A methionine on a helix of the target, a bacterial YCII-related domain-containing protein, lay where both interface helices of a 66-residue minibinder came to rest. Around it were more methionines, a proline-bearing loop and a polar strand.

Target sequence: MRIMGLLKADKHSEAGAPPSMEMMQRMGTFVEEITKAGVMLSTDGLTPTSKGKRVRLSDGKVTVTDGPFTESKELIASYALFQVKTMDEAVKWTTRFLEVLGEGECELRPLFEASDFSPEETKR

Starting binder sequence: SKKRSLVAFFQIFLTVARKLRKRMIREGDPDAEKYSNKDYFMMAAKIFGDNNLTFEEMVELAKKLN

Backbone model:
């Protein structure tokens, strides 16, 4: 199953100090292990909302709003797409990642799979 | 100057690591495919630390490694 991990943006992740050599070693080990396991399909960081736009269609009208979106509680700092057998596996990998960062919160959301739309399931 | 998140550093180090691997393969380095993903990640981190680069200088390095 594929699971989207969404790392929440917060003030602690923006403290500004470069990572220590110890943190870089731990992150490097994590990257090696998750890649060897074939679990991390893709990952990237997102820029601050000050560089973002929202596009809304409502009542046939399009509005485009420039960031920043400082009122939002659901800001995302990065994403990762996991290939795992169970949600519990994604939780374990995510826990290790957050332990390397020292803090944070990830939301884990399964993607739709072809088996979610099987003819047997659809007939019910 | 502006502070940078740990996640931003992690992502730029991953970007540089990937580009270093690609460059070393392109240049015919016989050991390019023997280095692990951790080795390339640590090469990027070492370039940053040993040269006292800023985050912005690391971004420029990533652009030049194409």
């Amino acid at each position: 199953m594929r699971i989207m991990g969404l790392l929440k943006a917060d003030k602690h992740s923006e403290a500004g100090a470069p990572p220590s050599m110890e943190m870089m070693q731990r992150m490097g080990t994590f990257v090696e292990e998750i890649t060897k396991a074939g679990v991390m399909l893709s990952t990237d960081g997102l820029t601050p909302t000050s560089k973002g736009k929202r596009v809304r269609l409502s009542d046939g009208k399009v509005t485009v709003t420039d960031g920043p979106f400082t009122e939002s509680k659901e800001l995302i700092a990065s994403y990762a797409l996991f290939q795992v057998k169970t949600m519990d596996e994604a939780v374990k990998w995510t826990t290790r990642f957050l332990e390397v960062l020292g803090e944070g919160e990830c939301e884990l959301r399964p993607l739709f799979e072809a088996s979610d739309f099987s003819p047997e399931e659809t007939k019910r | 100057s502006k502070k940078r998140s740990l996640v931003a550093f992690f992502q730029i180090f991953l970007t540089v690591a990937r580009k270093l691997r690609k460059r070393m393969i392109r240049e015919g380095d016989p050991d390019a495919e023997k280095y692990s993903n951790k080795d390339y990640f640590m090469m990027a981190a070492k370039i940053f630390g040993d040269n006292n680069l800023t985050f912005e200088e690391m971004v420029e390095l990533a652009k030049k490694l194409n």

All structures described here, and every gain, loss or unchanged result, were computed rather than measured. Each variant made one replacement in the baseline, meaning the best design up to that point.

## Variant 1: Phe41→His

The predicted result of Phe41→His was a large setback. In the binder's second helix, Phe41 had rested against target Met24, Met27 and Gly28, whereas the histidine variant could not be placed reliably. Glycine leaves room on a helix surface for a flat ring, and the smaller, more polar histidine probably suited these nonpolar surroundings poorly. Phe41 stayed.

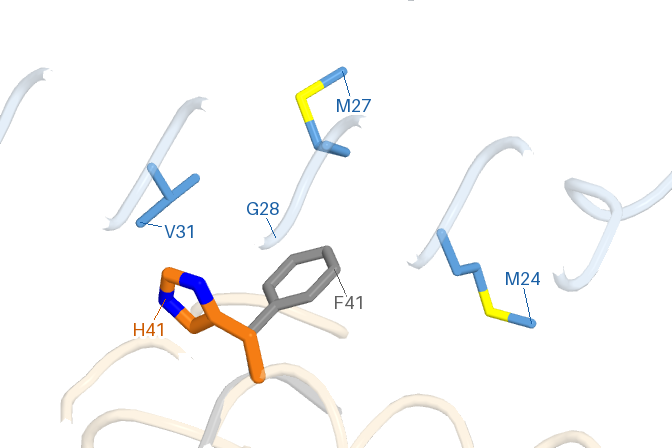
Phe41→His, overlaid on the earlier pose near target Met24, Met27, Gly28 and Val31, with the old side chain gray, the new one orange and target residues blue. The close-ups each come from a single predicted structure, whose polar contacts are dashed; the text counts only contacts that most of the models share.

## Variant 2: Phe9→Thr

Under Phe9→Thr, modelled affinity went down. Phe9, in the binder's first helix, had lain against target Pro18 and Pro19, and no dependable binding arrangement emerged with threonine. Aromatic faces stack well on proline rings, which a short, branched side chain presumably could not imitate. The replacement was dropped.

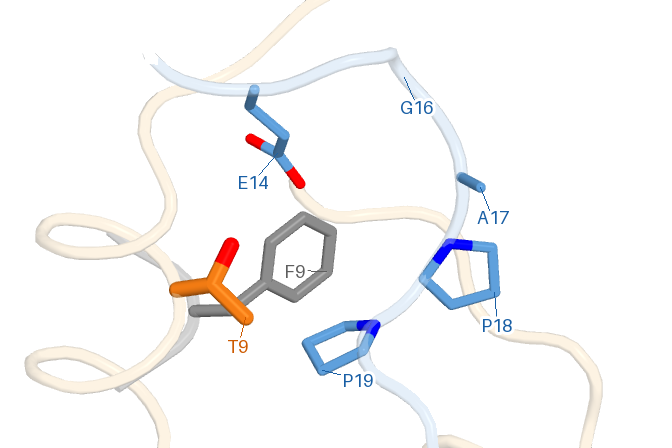
Phe9→Thr beside the target's Glu14, Gly16, Ala17, Pro18 and Pro19.

## Variant 3: Met42→Ser

The Met42→Ser variant was predicted to bind less strongly than the baseline. From the second helix, binder Met42 had touched target Met24 and Gln25. With serine, the binder's position became uncertain, possibly because so small and polar a residue left that surface uncovered. The starting design remained the baseline.

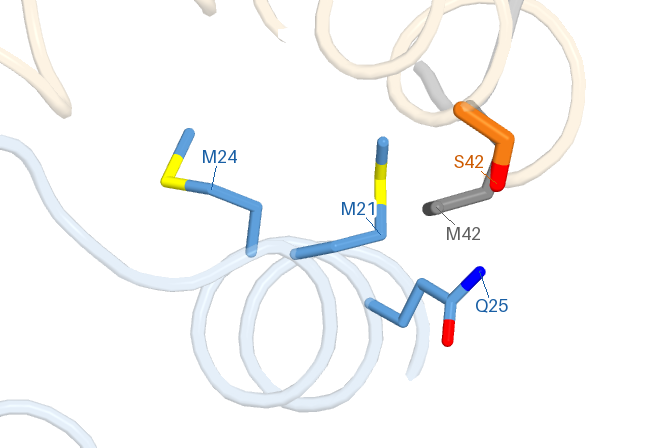
Met42→Ser with target Met21, Met24 and Gln25.

## Variant 4: Ala45→Phe

Ala45→Phe pushed computed binding upward. Alanine at this second-helix position had reached only target Met24, while phenylalanine also reached Met21. Flexible, sulfur-containing methionine side chains settle readily against aromatic rings, a likely source of the gain.

Binder Phe10 also shifted, leaving target Val31 and Phe97 for Pro19, Met23 and Met24, which shows how one replacement can rearrange a modelled interface some distance away. Phe45 was carried forward.

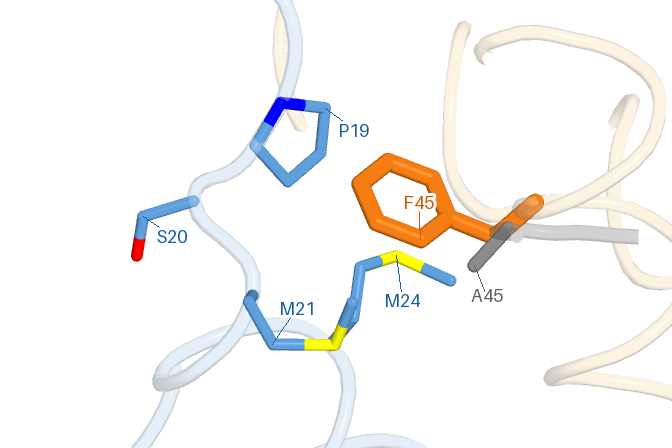
Ala45→Phe near target Pro19, Ser20, Met21 and Met24.

## Variant 5: Phe45→Leu

Our model estimated that Phe45→Leu greatly diminished binding. The ring had spanned target Met21 and Met24, but leucine yielded no trustworthy complex. Since leucine is also hydrophobic, the position seemed to depend on the reach or flat shape of phenylalanine, which was retained.

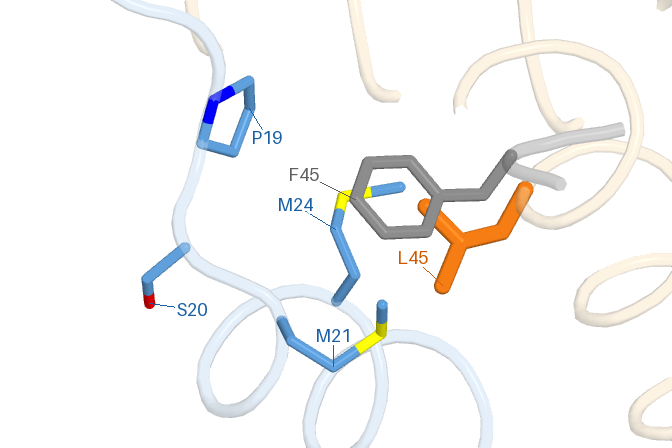
Phe45→Leu alongside target Pro19, Ser20, Met21 and Met24.

## Variant 6: Thr15→Lys

For Thr15→Lys, the prediction was a large improvement. Thr15, in the binder's first helix, had made no lasting contact with the target. Lysine formed a salt bridge with Asp44 on a target strand, and binder Leu6 gained contact with target Leu101. The long, positively charged side chain apparently engaged an acidic group that threonine had left unused. Lys15 joined Phe45 in the baseline.

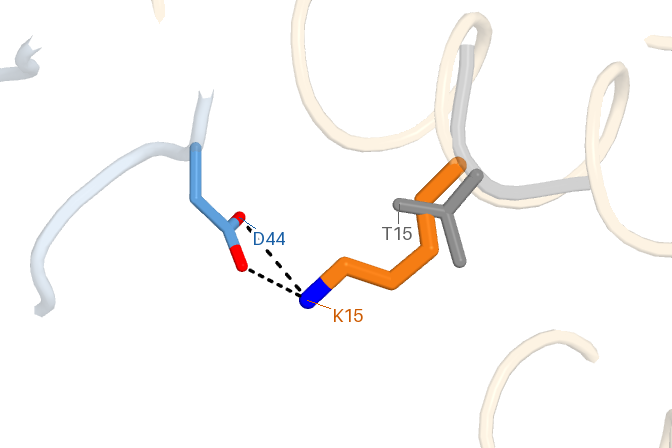
Thr15→Lys with target Asp44.

## Variant 7: Asn37→Ala

With Asn37→Ala, predicted affinity rose. At the start of the binder's second helix, asparagine had only grazed target Glu32 and Thr35. Alanine sat against Thr35, and neighbouring binder Ser36 added close contact with target Glu32. A small, helix-friendly residue may have let the surfaces fit together without burying a poorly paired amide. Ala37 was adopted.

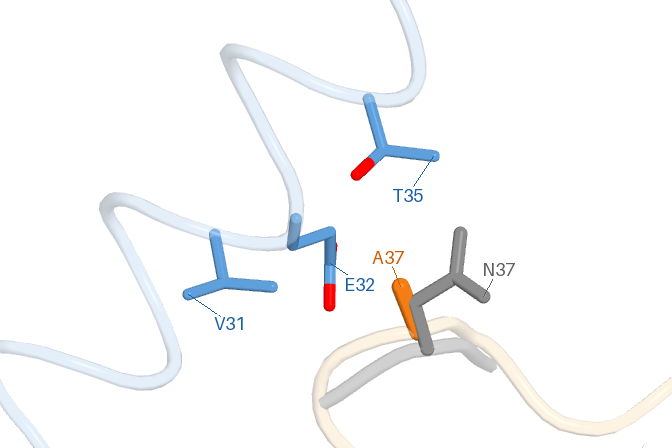
Asn37→Ala next to target Val31, Glu32 and Thr35.

## Variant 8: Lys2→Glu

The Lys2→Glu variant was expected to bind about as strongly as the baseline. Lys2, in the binder's N-terminal loop, had touched target Gly16, while glutamate found no consistent partner. Tolerance of a charge reversal suggested that neither the charge nor that contact mattered much. The baseline kept Lys2.

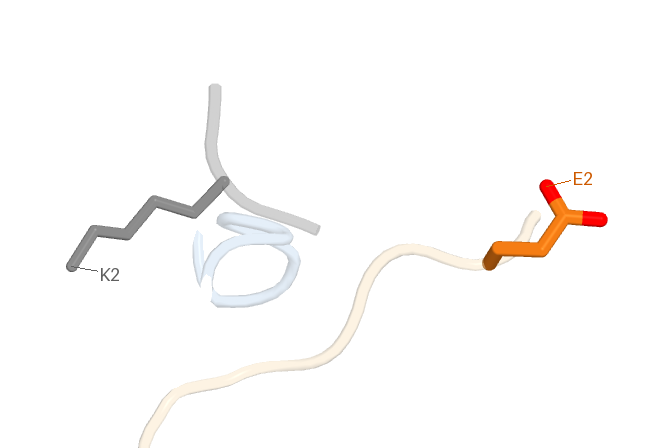
Lys2→Glu, with the old binder overlaid on the new pose and no target residue near enough to draw.

## Variant 9: Phe10→Tyr

Phe10→Tyr left modelled binding essentially where it was. In the first helix, binder Phe10 had contacted target Pro19, Met23, Met24, Met27 and Leu101. Tyrosine kept Met27 and traded the rest for Val31 and Phe97. Meanwhile, binder Gln11 gained a hydrogen bond to the backbone of target Asp44, and binder Phe41 reached target Val31. Gains and losses plausibly cancelled across this broad nonpolar patch, and Phe10 stayed.

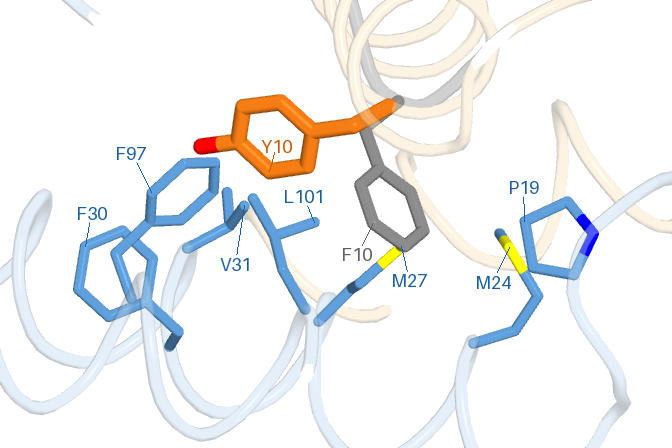
Phe10→Tyr among target Pro19, Met24, Met27, Phe30, Val31, Phe97 and Leu101.

## Variant 10: Phe48→Pro

By our model's estimate, Phe48→Pro weakened binding severely. Phe48, in the binder's second helix, had leaned on target Pro18, and proline held no stable contact there. Binder Leu6 lost target Met23, binder Phe10 moved from target Pro19 and Met24 toward Val31 and Phe97, and binder Phe41 picked up Val31.

Proline both removed the ring and took away a backbone hydrogen-bond donor, so lost packing, helix distortion or both could have been responsible. The variant was set aside.

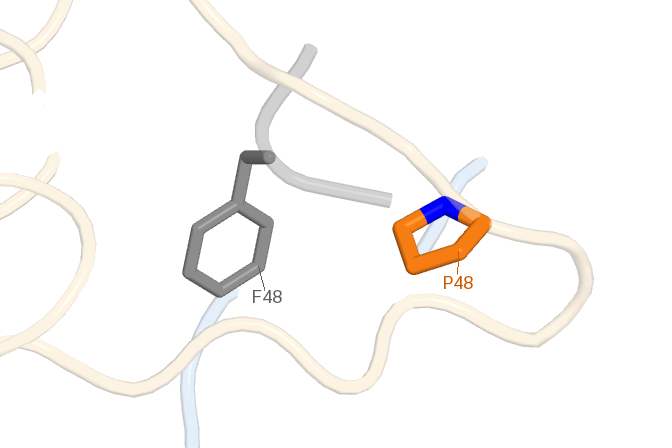
Phe48→Pro, with the old binder superimposed on the new pose and no target residue within drawing distance.

## Variant 11: Lys2→Asn

Lys2→Asn came out as a neutral change in predicted binding. Like glutamate, asparagine gave up the contact between this loop position and target Gly16. Positive, negative and uncharged side chains had now fared alike, implying that the position contributed little. The baseline was unchanged.

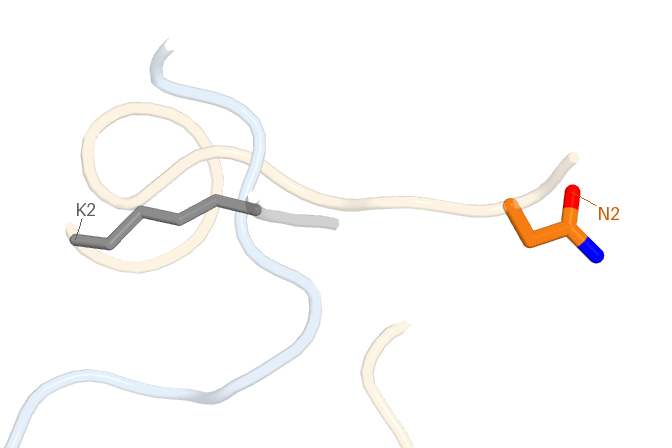
Lys2→Asn, with the old binder laid over the new pose and no target residue close enough to show.

## Variant 12: Phe13→Tyr

Under Phe13→Tyr, computed affinity fell. Both rings at this first-helix position touched target Pro19 and Met24, so the contacts did not explain the loss. The added hydroxyl may have been costly to bury, although the same replacement had been tolerated at binder position 10. Phe13 was kept.

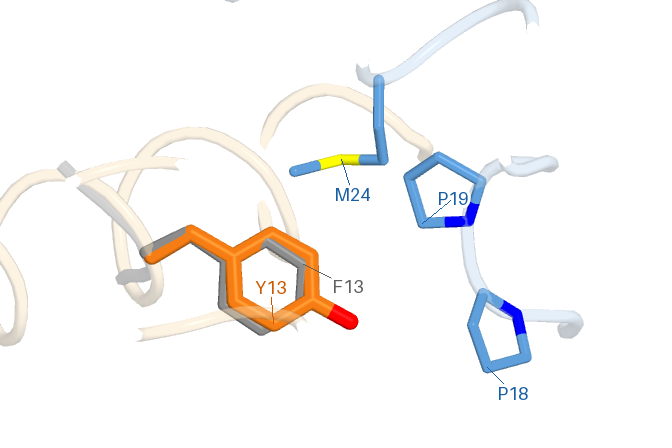
Phe13→Tyr beside target Pro18, Pro19 and Met24.

## Variant 13: Lys3→Glu

The Lys3→Glu variant was predicted to bind roughly as well as the baseline. In the binder's N-terminal loop, Lys3 had touched target Gly16, whereas glutamate lay against target Glu103. Neighbouring negative charges ordinarily repel, but water and loop flexibility may have softened the penalty. Lys3 remained.

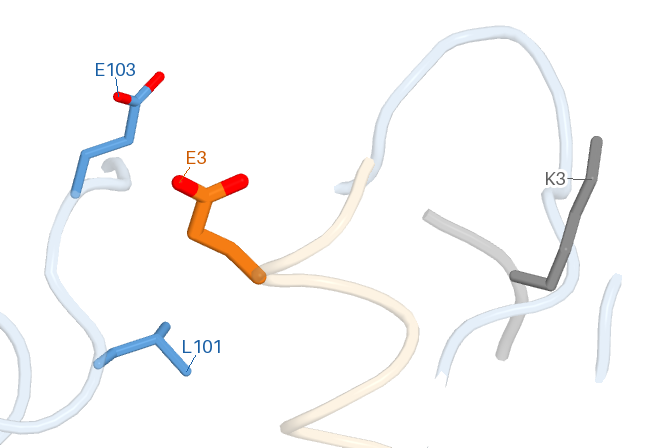
Lys3→Glu near target Leu101 and Glu103, with the old binder overlaid on the new pose.

## Variant 14: Lys15→Tyr

Lys15→Tyr pushed predicted binding downward. The salt bridge to target Asp44 disappeared and tyrosine found no regular partner, although binder Leu6 gained contact with target Ala15. Neither threonine nor the bulkier tyrosine had matched lysine, pointing to charge as the useful property here. The baseline retained Lys15.

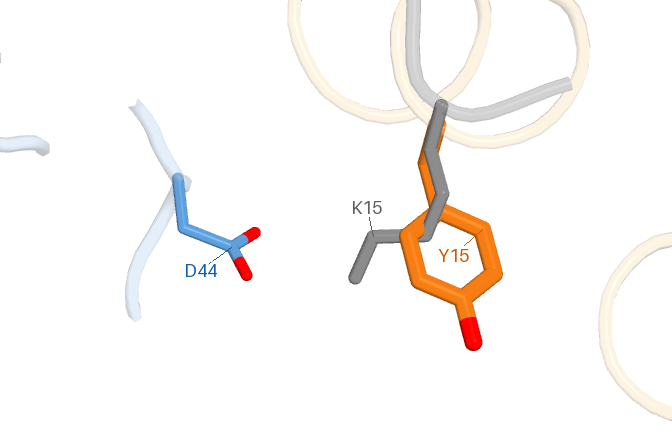
Lys15→Tyr with target Asp44.

## Variant 15: Phe45→Pro

Our model estimated that Phe45→Pro sharply reduced binding. Proline still touched target Met24 but no longer reached Met21. Farther away, binder Ser36 lost its hydrogen bond and packing with target Glu32, and binder Lys38 stopped resting against target Gln25. These wider losses suggested that proline disturbed the second helix besides removing the ring. Phe45 stayed.

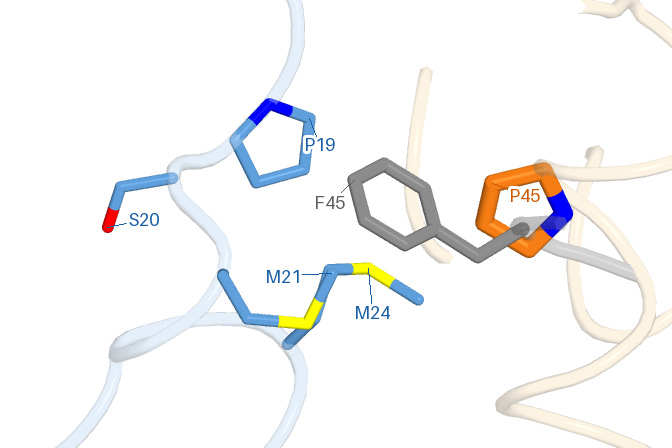
Phe45→Pro near target Pro19, Ser20, Met21 and Met24.

## Variant 16: Val7→Trp

The computed outcome of Val7→Trp was a setback. Val7, in the binder's first helix, had fitted against target Leu7 and Leu101. Tryptophan kept the target's Leu7 but exchanged Leu101 for Ala77. Its large ring system probably fitted this space less well than compact valine, and it was not adopted.

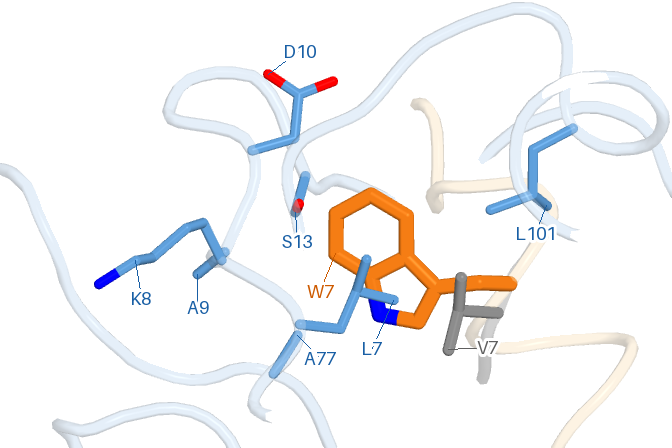
Val7→Trp among target residues including Leu7, Ser13, Ala77 and Leu101.

## The resulting design and what the predictions favor

The best design combined Ala45→Phe, Thr15→Lys and Asn37→Ala. It was predicted to bind far more strongly than the start, and its interface was modelled with confidence.

Final binder sequence: SKKRSLVAFFQIFLKVARKLRKRMIREGDPDAEKYSAKDYFMMAFKIFGDNNLTFEEMVELAKKLN

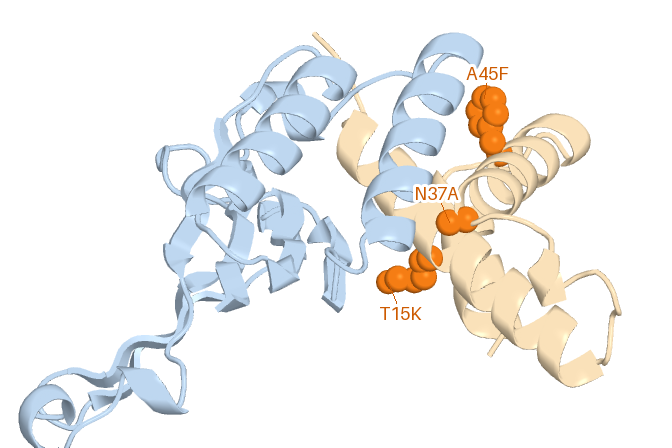
The whole final complex, with the target pale blue, the binder pale orange and the side chains that differ from the start as orange spheres.

The predictions favor a binder that covers the target's methionine-rich helix and adjacent prolines with phenylalanines at positions 9, 13, 41, 45 and 48, supported by Met42 and by either phenylalanine or tyrosine at position 10. Around that core they favor positively charged Lys15 opposite target Asp44, small Ala37 against target Thr35, and compact Val7. Binder positions 2 and 3 appeared permissive.

They argue against smaller or more polar substitutes at positions 9, 41 and 42, leucine at 45, a ring hydroxyl at 13, a bulky ring at 7, loss of the charge at 15, and proline at 45 or 48 in the second helix.